# Minibinder mutations against a Paenibacillus FeS cluster biogenesis protein

The target is an FeS cluster biogenesis domain-containing protein from Paenibacillus, possibly a single domain of it.

Target sequence: MRIEVRDAAERAIINRLGGSGFTLKLVYDSEGCGCAVSGVPQIWVIDPIEPSADNPAAALSPVLILYEKRQEVFFEEQMRLDYDTEKKAFQLKSDQQIYNAGITLLDKRSAAGERR

The binder is a 72-residue minibinder with this starting sequence: QARRRSVPVLRRDRDGRRFRRGPIEGPAVEFTVMYRDGSLVTPRNLSKETAERIVRAAEKYDIVAIRAEYEQ

A model of the two together, with the target as the first chain:
């Protein structure tokens, strides 16, 4: 599974988070207690960690994006992360479908999450 | 009133460890996926092809049940 980070998305990530001190993670939230949960993937900002068997990398450059191995079946092999400057939101999509067009980065970092 | 039809597309056979797989009929309102540990993920906006791939690969990912909801 691979995610191409488009230039606009790279710039938006750097502008918001800087060039270091974070890892991104693509997640379907499995704690949805409501039956009306949107069922769309989110992107979490977490403390830096390395890829692992349980959390492999979907992107190594320009930023690290991890995912859960058991969730890879929900995604296509080739996807793109883009950024809509008018909506100020990221878009995860492929040639065949849009996974989420309204992604905002959810900051889960312990030290930098001063607004938790 | 919108009517929804829920179809099991993967379920455990009563006789043992074998799973029974049903066909994907087309676009669905929701796909509810249950892992062996009981956790649920309900992805939306999946293509028919992706849904079919999930059903085929379910044992590899410890998925034990899948239900598709269709609108009539």
């Amino acid at each position: 599974m691979r995610i191409e980070v488009r230039d606009a998305a790279e710039r938006a990530i750097i502008n918001r988070l800087g060039g270091s001190g974070f890892t991104l993670k693509l997640v379907y939230d499995s704690e949805g207690c409501g039956c009306a949960v949107s069922g769309v993937p989110q992107i979490w900002v977490i403390d830096p960690i390395e890829p692992s068997a349980d959390n492999p990398a979907a992107a190594l450059s320009p930023v690290l994006i991890l995912y859960e191995k058991r969730q890879e079946v929900f995604f296509e092999e080739q996807m793109r992360l883009d950024y809509d400057t008018e909506k100020k939101a990221f878009q995860l999509k492929s040639d065949q479908q849009i996974y989420n067009a309204g992604i905002t980065l959810l900051d889960k970092r312990s030290a930098a999450g001063e607004r938790r | 009133q919108a009517r929804r039809r829920s179809v099991p597309v993967l379920r455990r056979d009563r006789d043992g460890r074998r799973f029974r797989r049903g066909p994907i009929e087309g676009p669905a309102v929701e796909f509810t996926v249950m892992y062996r540990d009981g956790s649920l993920v309900t992805p939306r906006n999946l293509s028919k092809e992706t849904a079919e791939r999930i059903v085929r690969a379910a044992e590899k990912y410890d998925i034990v049940a899948i239900r598709a909801e269709y609108e009539q």

The target's site comprises a helical stretch from Lys69 to Phe74, the adjoining Phe75 and Glu76, loop residues 28–31 and 37–39, and strand residues Gln97 and Tyr99. The binder faces it with strands 3 and 4, helix 1 and nearby loops.

All structures and effects on binding described here are a model's predictions, not measurements. Mutations are in the binder, and each variant is compared with the parent sequence, the best design up to that point.

## Pro43Leu and Asn45Asp

The predicted effect of Pro43Leu with Asn45Asp on binding is favorable. On strand 4, leucine packs against target Tyr28 and Phe74, as proline does. Loop residue 45 loses its backbone hydrogen bond to target Gln97, while binder Ser47 gains a side-chain bond to that glutamine. Leucine may suit the strand and the aromatic surface better, but neither mutation is tested alone. Both enter the parent sequence.

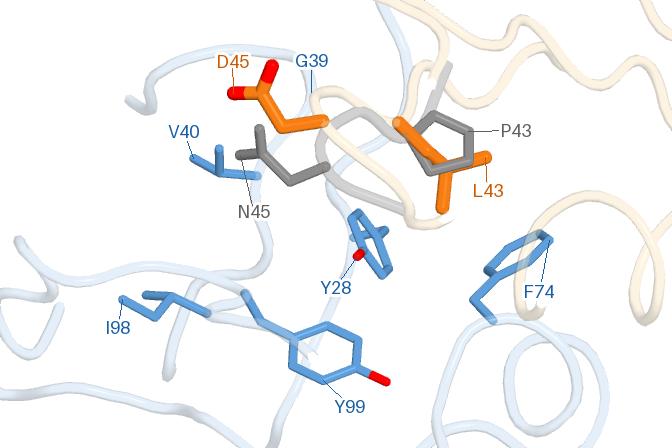
Pro43Leu and Asn45Asp near target Tyr28, Phe74 and Tyr99, with old side chains gray, new ones orange and target residues blue. Throughout, dashed lines are the polar contacts of just the one model drawn; only those that persist from model to model count as bonds in the text.

## Tyr61Phe

After Tyr61Phe, the binder is expected to bind about as before. This helix 1 position loses its hydrogen bond to target Glu72 but still rests against target Arg70, Glu72 and Val73. The ring therefore seems to matter more than its hydroxyl. The parent sequence keeps tyrosine.

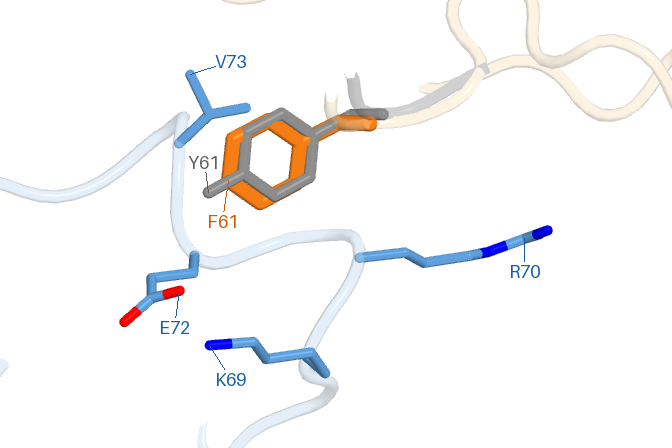
Tyr61Phe with target Lys69, Arg70, Glu72 and Val73.

## Leu43Glu

Computationally, the binder carrying Leu43Glu binds far less favorably than the parent sequence. Leucine lies against target Tyr28 and Phe74, whereas with glutamate the model cannot place the binder reliably. Burying a carboxylate against aromatic rings probably costs hydration with little in return. Leu43 stays.

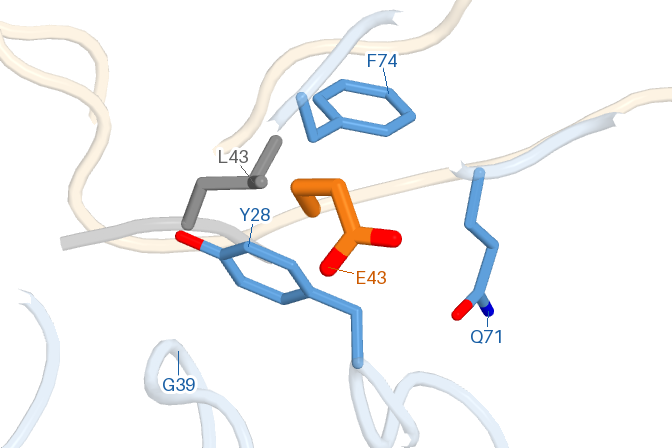
Leu43Glu with target Tyr28, Gly39, Gln71 and Phe74.

## Thr50Met

The Thr50Met variant is predicted to outperform the parent sequence. In helix 1, threonine hydrogen-bonds to target Gln97, while methionine packs against target Phe74. Binder Ser47 also loses its bonds to Gln97. A long, flexible, nonpolar side chain near the aromatic ring appears to be worth more than these polar contacts. Met50 is carried forward.

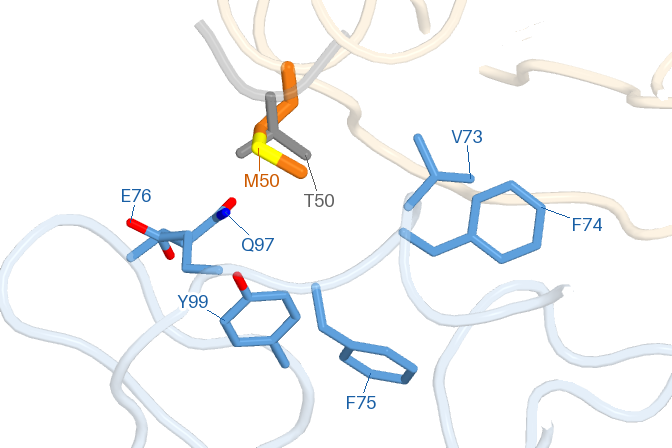
Thr50Met with target Phe74, Glu76, Gln97 and Tyr99.

## Ala28Val and Glu30Leu

Ala28Val and Glu30Leu together have a favorable modelled effect on binding. Neither binder position, one in a loop and the other on strand 3, touches the target consistently before or after. Elsewhere, binder Leu40 now packs against target Glu31 and forms a backbone hydrogen bond with it. The mutations may act indirectly by settling the binder's sheet, though their shares cannot be separated. Both join the parent sequence.

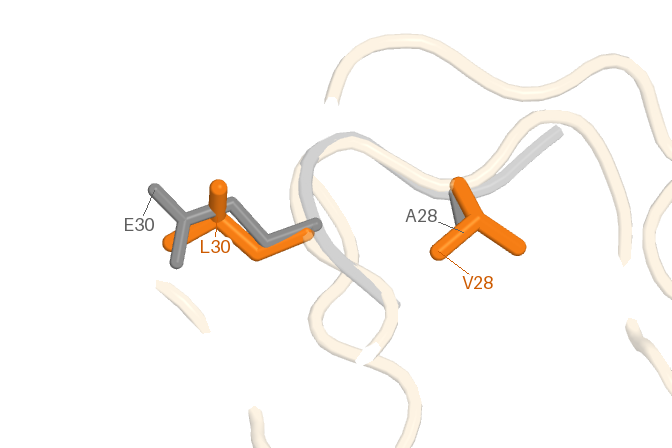
Ala28Val and Glu30Leu, with no target residue near enough to draw.

## Arg44Asp and Ile54Trp

After Arg44Asp and Ile54Trp, the binder is predicted to bind much more loosely. In the parent sequence, Arg44 on strand 4 lies along target Ser38 and Gly39, bonding backbone to backbone with the glycine, and Ile54 in helix 1 packs against target Val73 and Phe74. The variant has no dependable binding position. Tryptophan may be too bulky here, but the charge reversal could also contribute. Neither is kept.

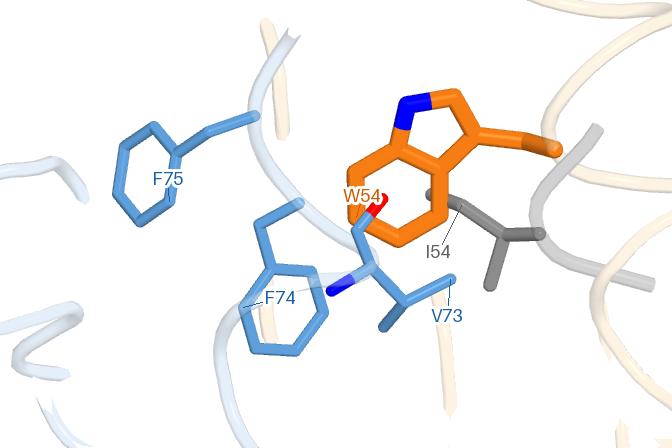
Ile54Trp with target Val73, Phe74 and Phe75.

## Met50Glu

In the calculation, the binder carrying Met50Glu compares unfavorably with the parent sequence. Methionine by now only grazes target Phe74, Glu76, Gln97 and Tyr99, while glutamate packs against Gln97 and hydrogen-bonds to it. The added contacts do not explain the loss, although a negative charge near target Glu76 might. As with threonine, bonding to Gln97 accompanies the poorer design. Met50 remains.

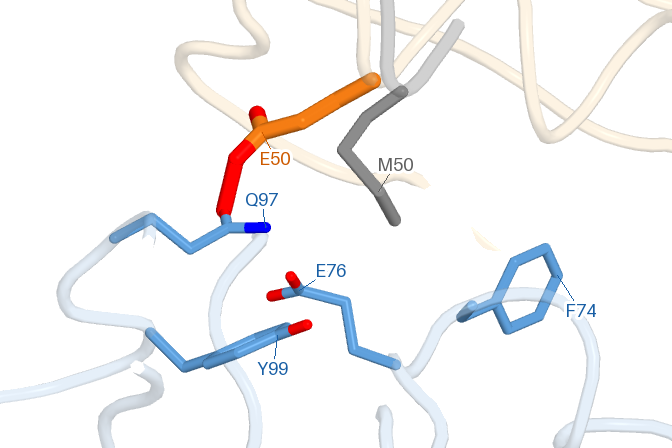
Met50Glu with target Phe74, Glu76, Gln97 and Tyr99.

## Tyr35Arg

The Tyr35Arg variant is predicted to fall far short of the parent sequence. On strand 3, tyrosine packs against target Arg70 and Phe74 and hydrogen-bonds to the Arg70 backbone. Arginine keeps the Arg70 contacts but leaves Phe74 and brings like charges together. Binder Ser39 also loses its bond to Arg70. Repulsion and lost aromatic packing plausibly outweigh the closer contact of binder Met50 with target Phe74 and Phe75. Tyr35 stays.

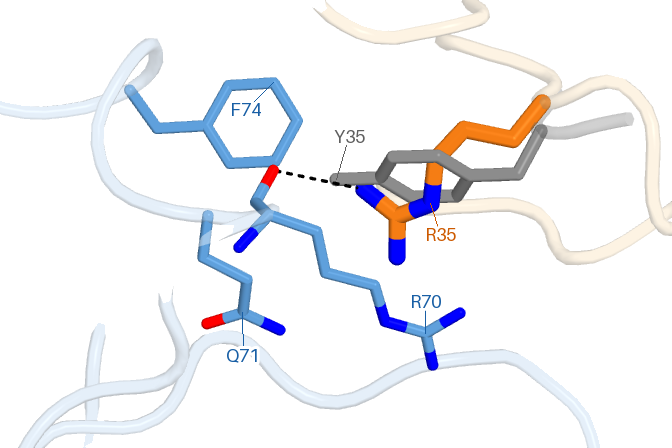
Tyr35Arg with target Arg70, Gln71 and Phe74.

## Leu43Tyr and Ala57Val

The predicted effect of Leu43Tyr with Ala57Val is strongly detrimental. Tyrosine keeps the contacts with target Tyr28 and Phe74 and reaches target Ser30, while position 57 in helix 1 only brushes target Val73 with either side chain.

The binder shifts, gaining hydrogen bonds to target Glu31 and Ser38. However, binder Val33 and Tyr35 come off target Phe74, and Tyr35 loses its bond to the target's Arg70 backbone. The larger ring may push strand 3 away, though the valine cannot be ruled out. Both mutations are dropped.

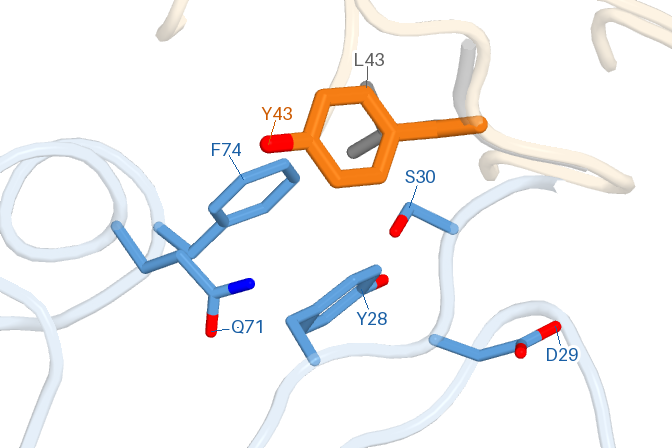
Leu43Tyr with target Tyr28, Ser30 and Phe74, the old binder superimposed on the new pose.

## Met50Val and Arg53Lys

After Met50Val and Arg53Lys, the binder is predicted to bind more loosely. Valine replaces methionine's glancing contacts with packing against target Glu76 and Gln97, and binder Ser47 regains its bonds to Gln97. In helix 1, lysine hydrogen-bonds to the backbone of target Val73 and Phe75, as arginine does. The contacts give no clear cause, but renewed bonding to Gln97 again comes without an overall gain. The parent sequence is unchanged.

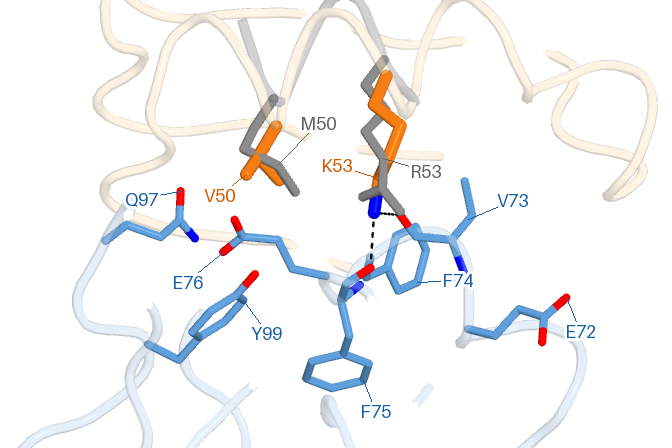
Met50Val and Arg53Lys with target Val73, Phe75, Glu76 and Gln97.

## Asp37Asn and Leu43Ile

Computationally, the binder carrying Asp37Asn and Leu43Ile binds comparably to the parent sequence. Loop residue 37 gives up its salt bridge with target Arg70 and hardly reaches it. Isoleucine packs against target Tyr28 and Phe74 like leucine, and binder Arg53 loses its bond to target Val73. Unless the mutations offset each other, the salt bridge seems dispensable and either aliphatic isomer fits. Neither is adopted.

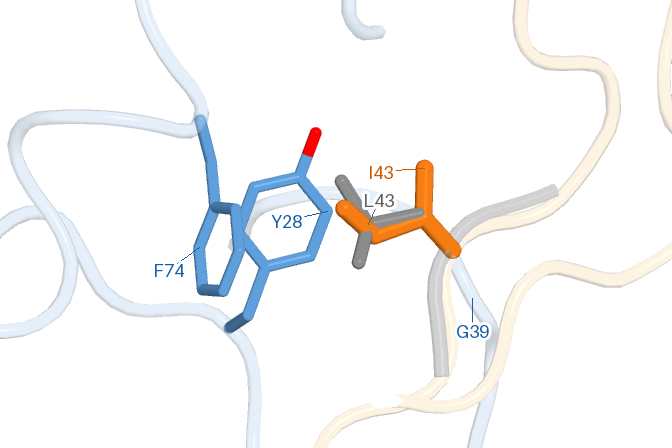
Leu43Ile with target Tyr28, Gly39 and Phe74.

## Tyr61Arg

The Tyr61Arg variant is predicted to underperform the parent sequence. Arginine forms a salt bridge with target Glu72 and still touches target Val73, but loses the ring's packing against target Arg70 and Glu72. Binder Met50 and Ala57 make added contacts nearby. Given that phenylalanine is tolerated, a flat ring across this helix seems more useful than an ion pair that must compete with water. Tyr61 is retained.

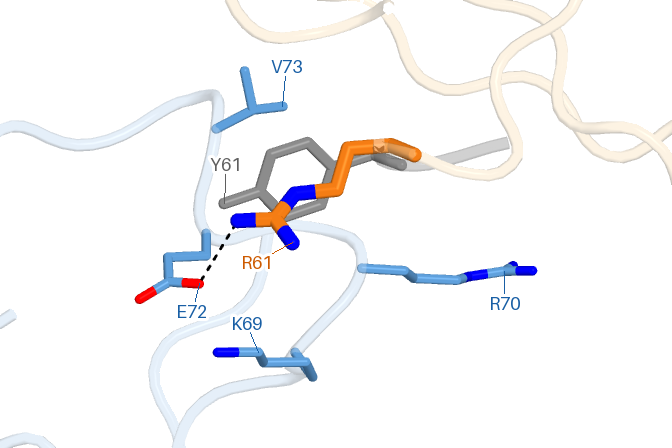
Tyr61Arg with target Lys69, Arg70, Glu72 and Val73.

## Arg44Asp and Tyr61Trp

The modelled effect of Arg44Asp with Tyr61Trp is detrimental. Aspartate keeps the backbone bond and packing with target Gly39 but loses target Ser38. Tryptophan covers the same residues as tyrosine and adds target Lys69. Either mutation could be responsible, and neither is kept. Since the binder still docks with Asp44, the larger loss in the earlier pairing probably involves Ile54Trp.

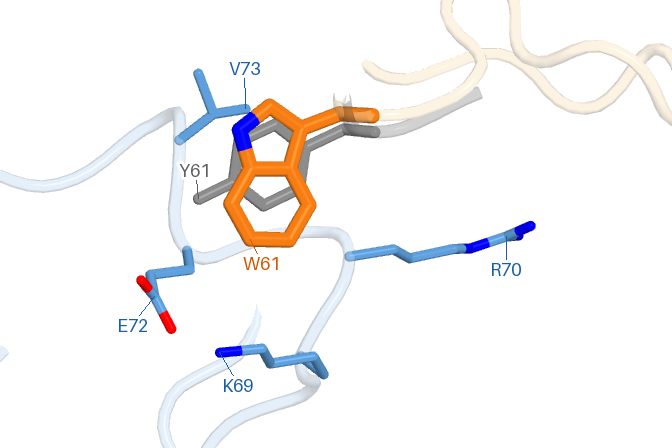
Tyr61Trp with target Lys69, Arg70, Glu72 and Val73.

## Val41Glu

After Val41Glu, the binder is expected to bind far more loosely. Valine on strand 4 packs against target Tyr28 and Phe74, while glutamate touches only Phe74. Binder Tyr35 also leaves Phe74, and binder Leu40 detaches from target Glu31. New contacts from binder Arg44 and Met50 do not make up for this. As at position 43, a charge against the aromatic patch appears to disrupt the wider interface. Val41 stays.

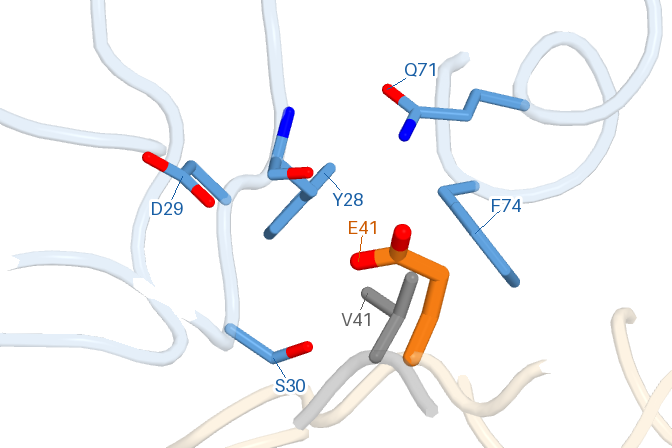
Val41Glu with target Tyr28, Asp29, Ser30 and Phe74.

## Met50Leu and Arg53Trp

In the model, the binder carrying Met50Leu and Arg53Trp binds less favorably than the parent sequence. Leucine packs against target Tyr99 in place of methionine's loose contacts. Tryptophan only skims target Val73, losing arginine's hydrogen bonds to the backbone of target Val73 and Phe75. Leaving those carbonyls without their partner is a plausible cost, though leucine may share the blame. Both are discarded.

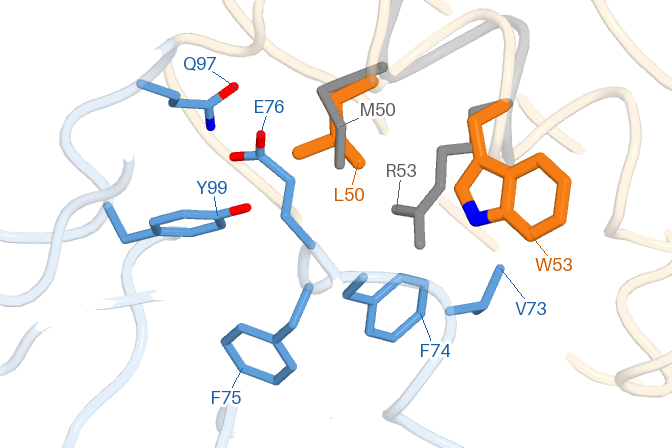
Met50Leu and Arg53Trp with target Val73, Phe75 and Tyr99.

## Tyr35Leu and Ile54Leu

The variant with Tyr35Leu and Ile54Leu is predicted to underperform the parent sequence by a wide margin. Leu35 still touches target Arg70 but loses the bond to its backbone and the packing on target Phe74. Leu54 keeps Phe74 and loses target Val73. Binder Ser39 no longer bonds to Arg70, although binder Thr42 gains a bond to target Gly39. Nonpolar character alone seems insufficient, with shape and reach mattering at one or both positions. The parent sequence stands.

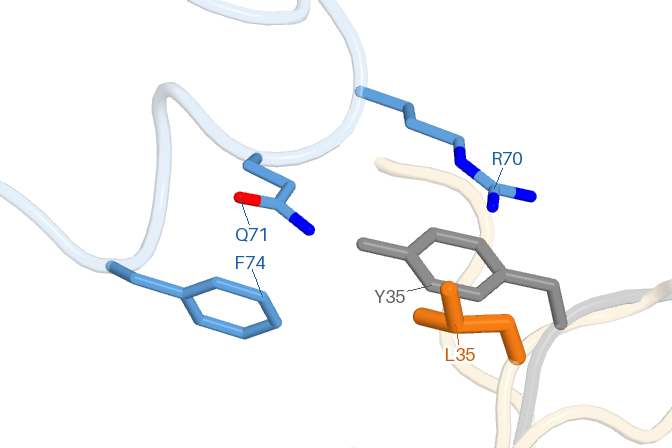
Tyr35Leu with target Arg70, Gln71 and Phe74.

## Ser39Trp and Tyr61Gln

The expected effect of Ser39Trp with Tyr61Gln on binding is strongly detrimental. On strand 4, tryptophan trades serine's hydrogen bond to target Arg70 for packing against target Ser30 and Arg70. Glutamine retains only target Val73 among tyrosine's contacts. Binder Ile54 loses Val73 while binder Ala57 gains it. Removing the ring at 61 may hurt as it does with arginine, but the bulk at 39 could too. Neither is carried forward.

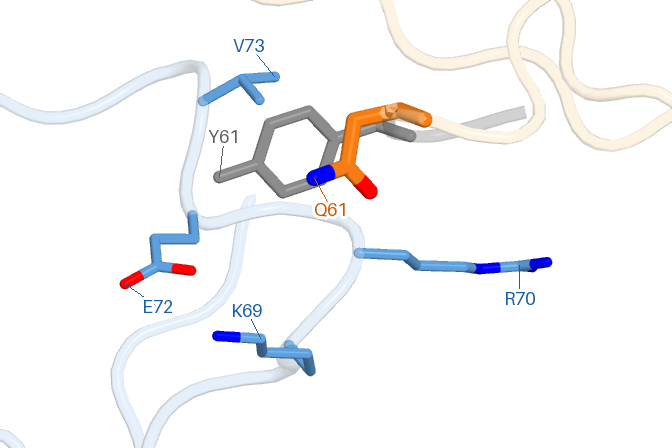
Tyr61Gln with target Lys69, Arg70, Glu72 and Val73.

## The resulting design

The best design carries Ala28Val, Glu30Leu, Pro43Leu, Asn45Asp and Thr50Met. It is predicted to bind far better than the starting design, and its interface is modelled with confidence.

Final sequence: QARRRSVPVLRRDRDGRRFRRGPIEGPVVLFTVMYRDGSLVTLRDLSKEMAERIVRAAEKYDIVAIRAEYEQ

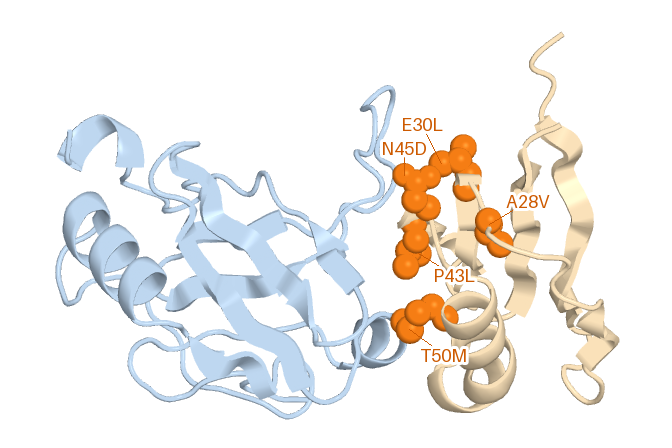
The final complex, with the target pale blue, the binder pale orange and side chains that differ from the start as orange spheres.

## What the target wants from a binder

The predictions favor a close nonpolar fit around target Phe74 and its neighbors Tyr28 and Val73, supplied by binder Val33, Tyr35, Val41, Leu43 and Ile54. They favor valine at 41, leucine or isoleucine at 43, and tyrosine at 35, where it both covers Phe74 and bonds to the target's Arg70 backbone. Position 61 does best with tyrosine or phenylalanine across the target helix. Methionine leads at 50, although its contacts are light.

Around this core, the favored design bonds to the target backbone through binder Leu40, Arg44 and Arg53, and to target Arg70 through binder Ser39. Val28 and Leu30 in the binder help as a pair without touching the target.

The predictions argue against glutamate at binder positions 41, 43 and 50, and against arginine at 35 and 61. Larger rings at 39, 43, 53, 54 and 61 are suspect, though each appears only alongside another mutation. Hydrogen bonds to target Gln97 and salt bridges to target Arg70 or Glu72 do not appear worth any sacrifice of packing.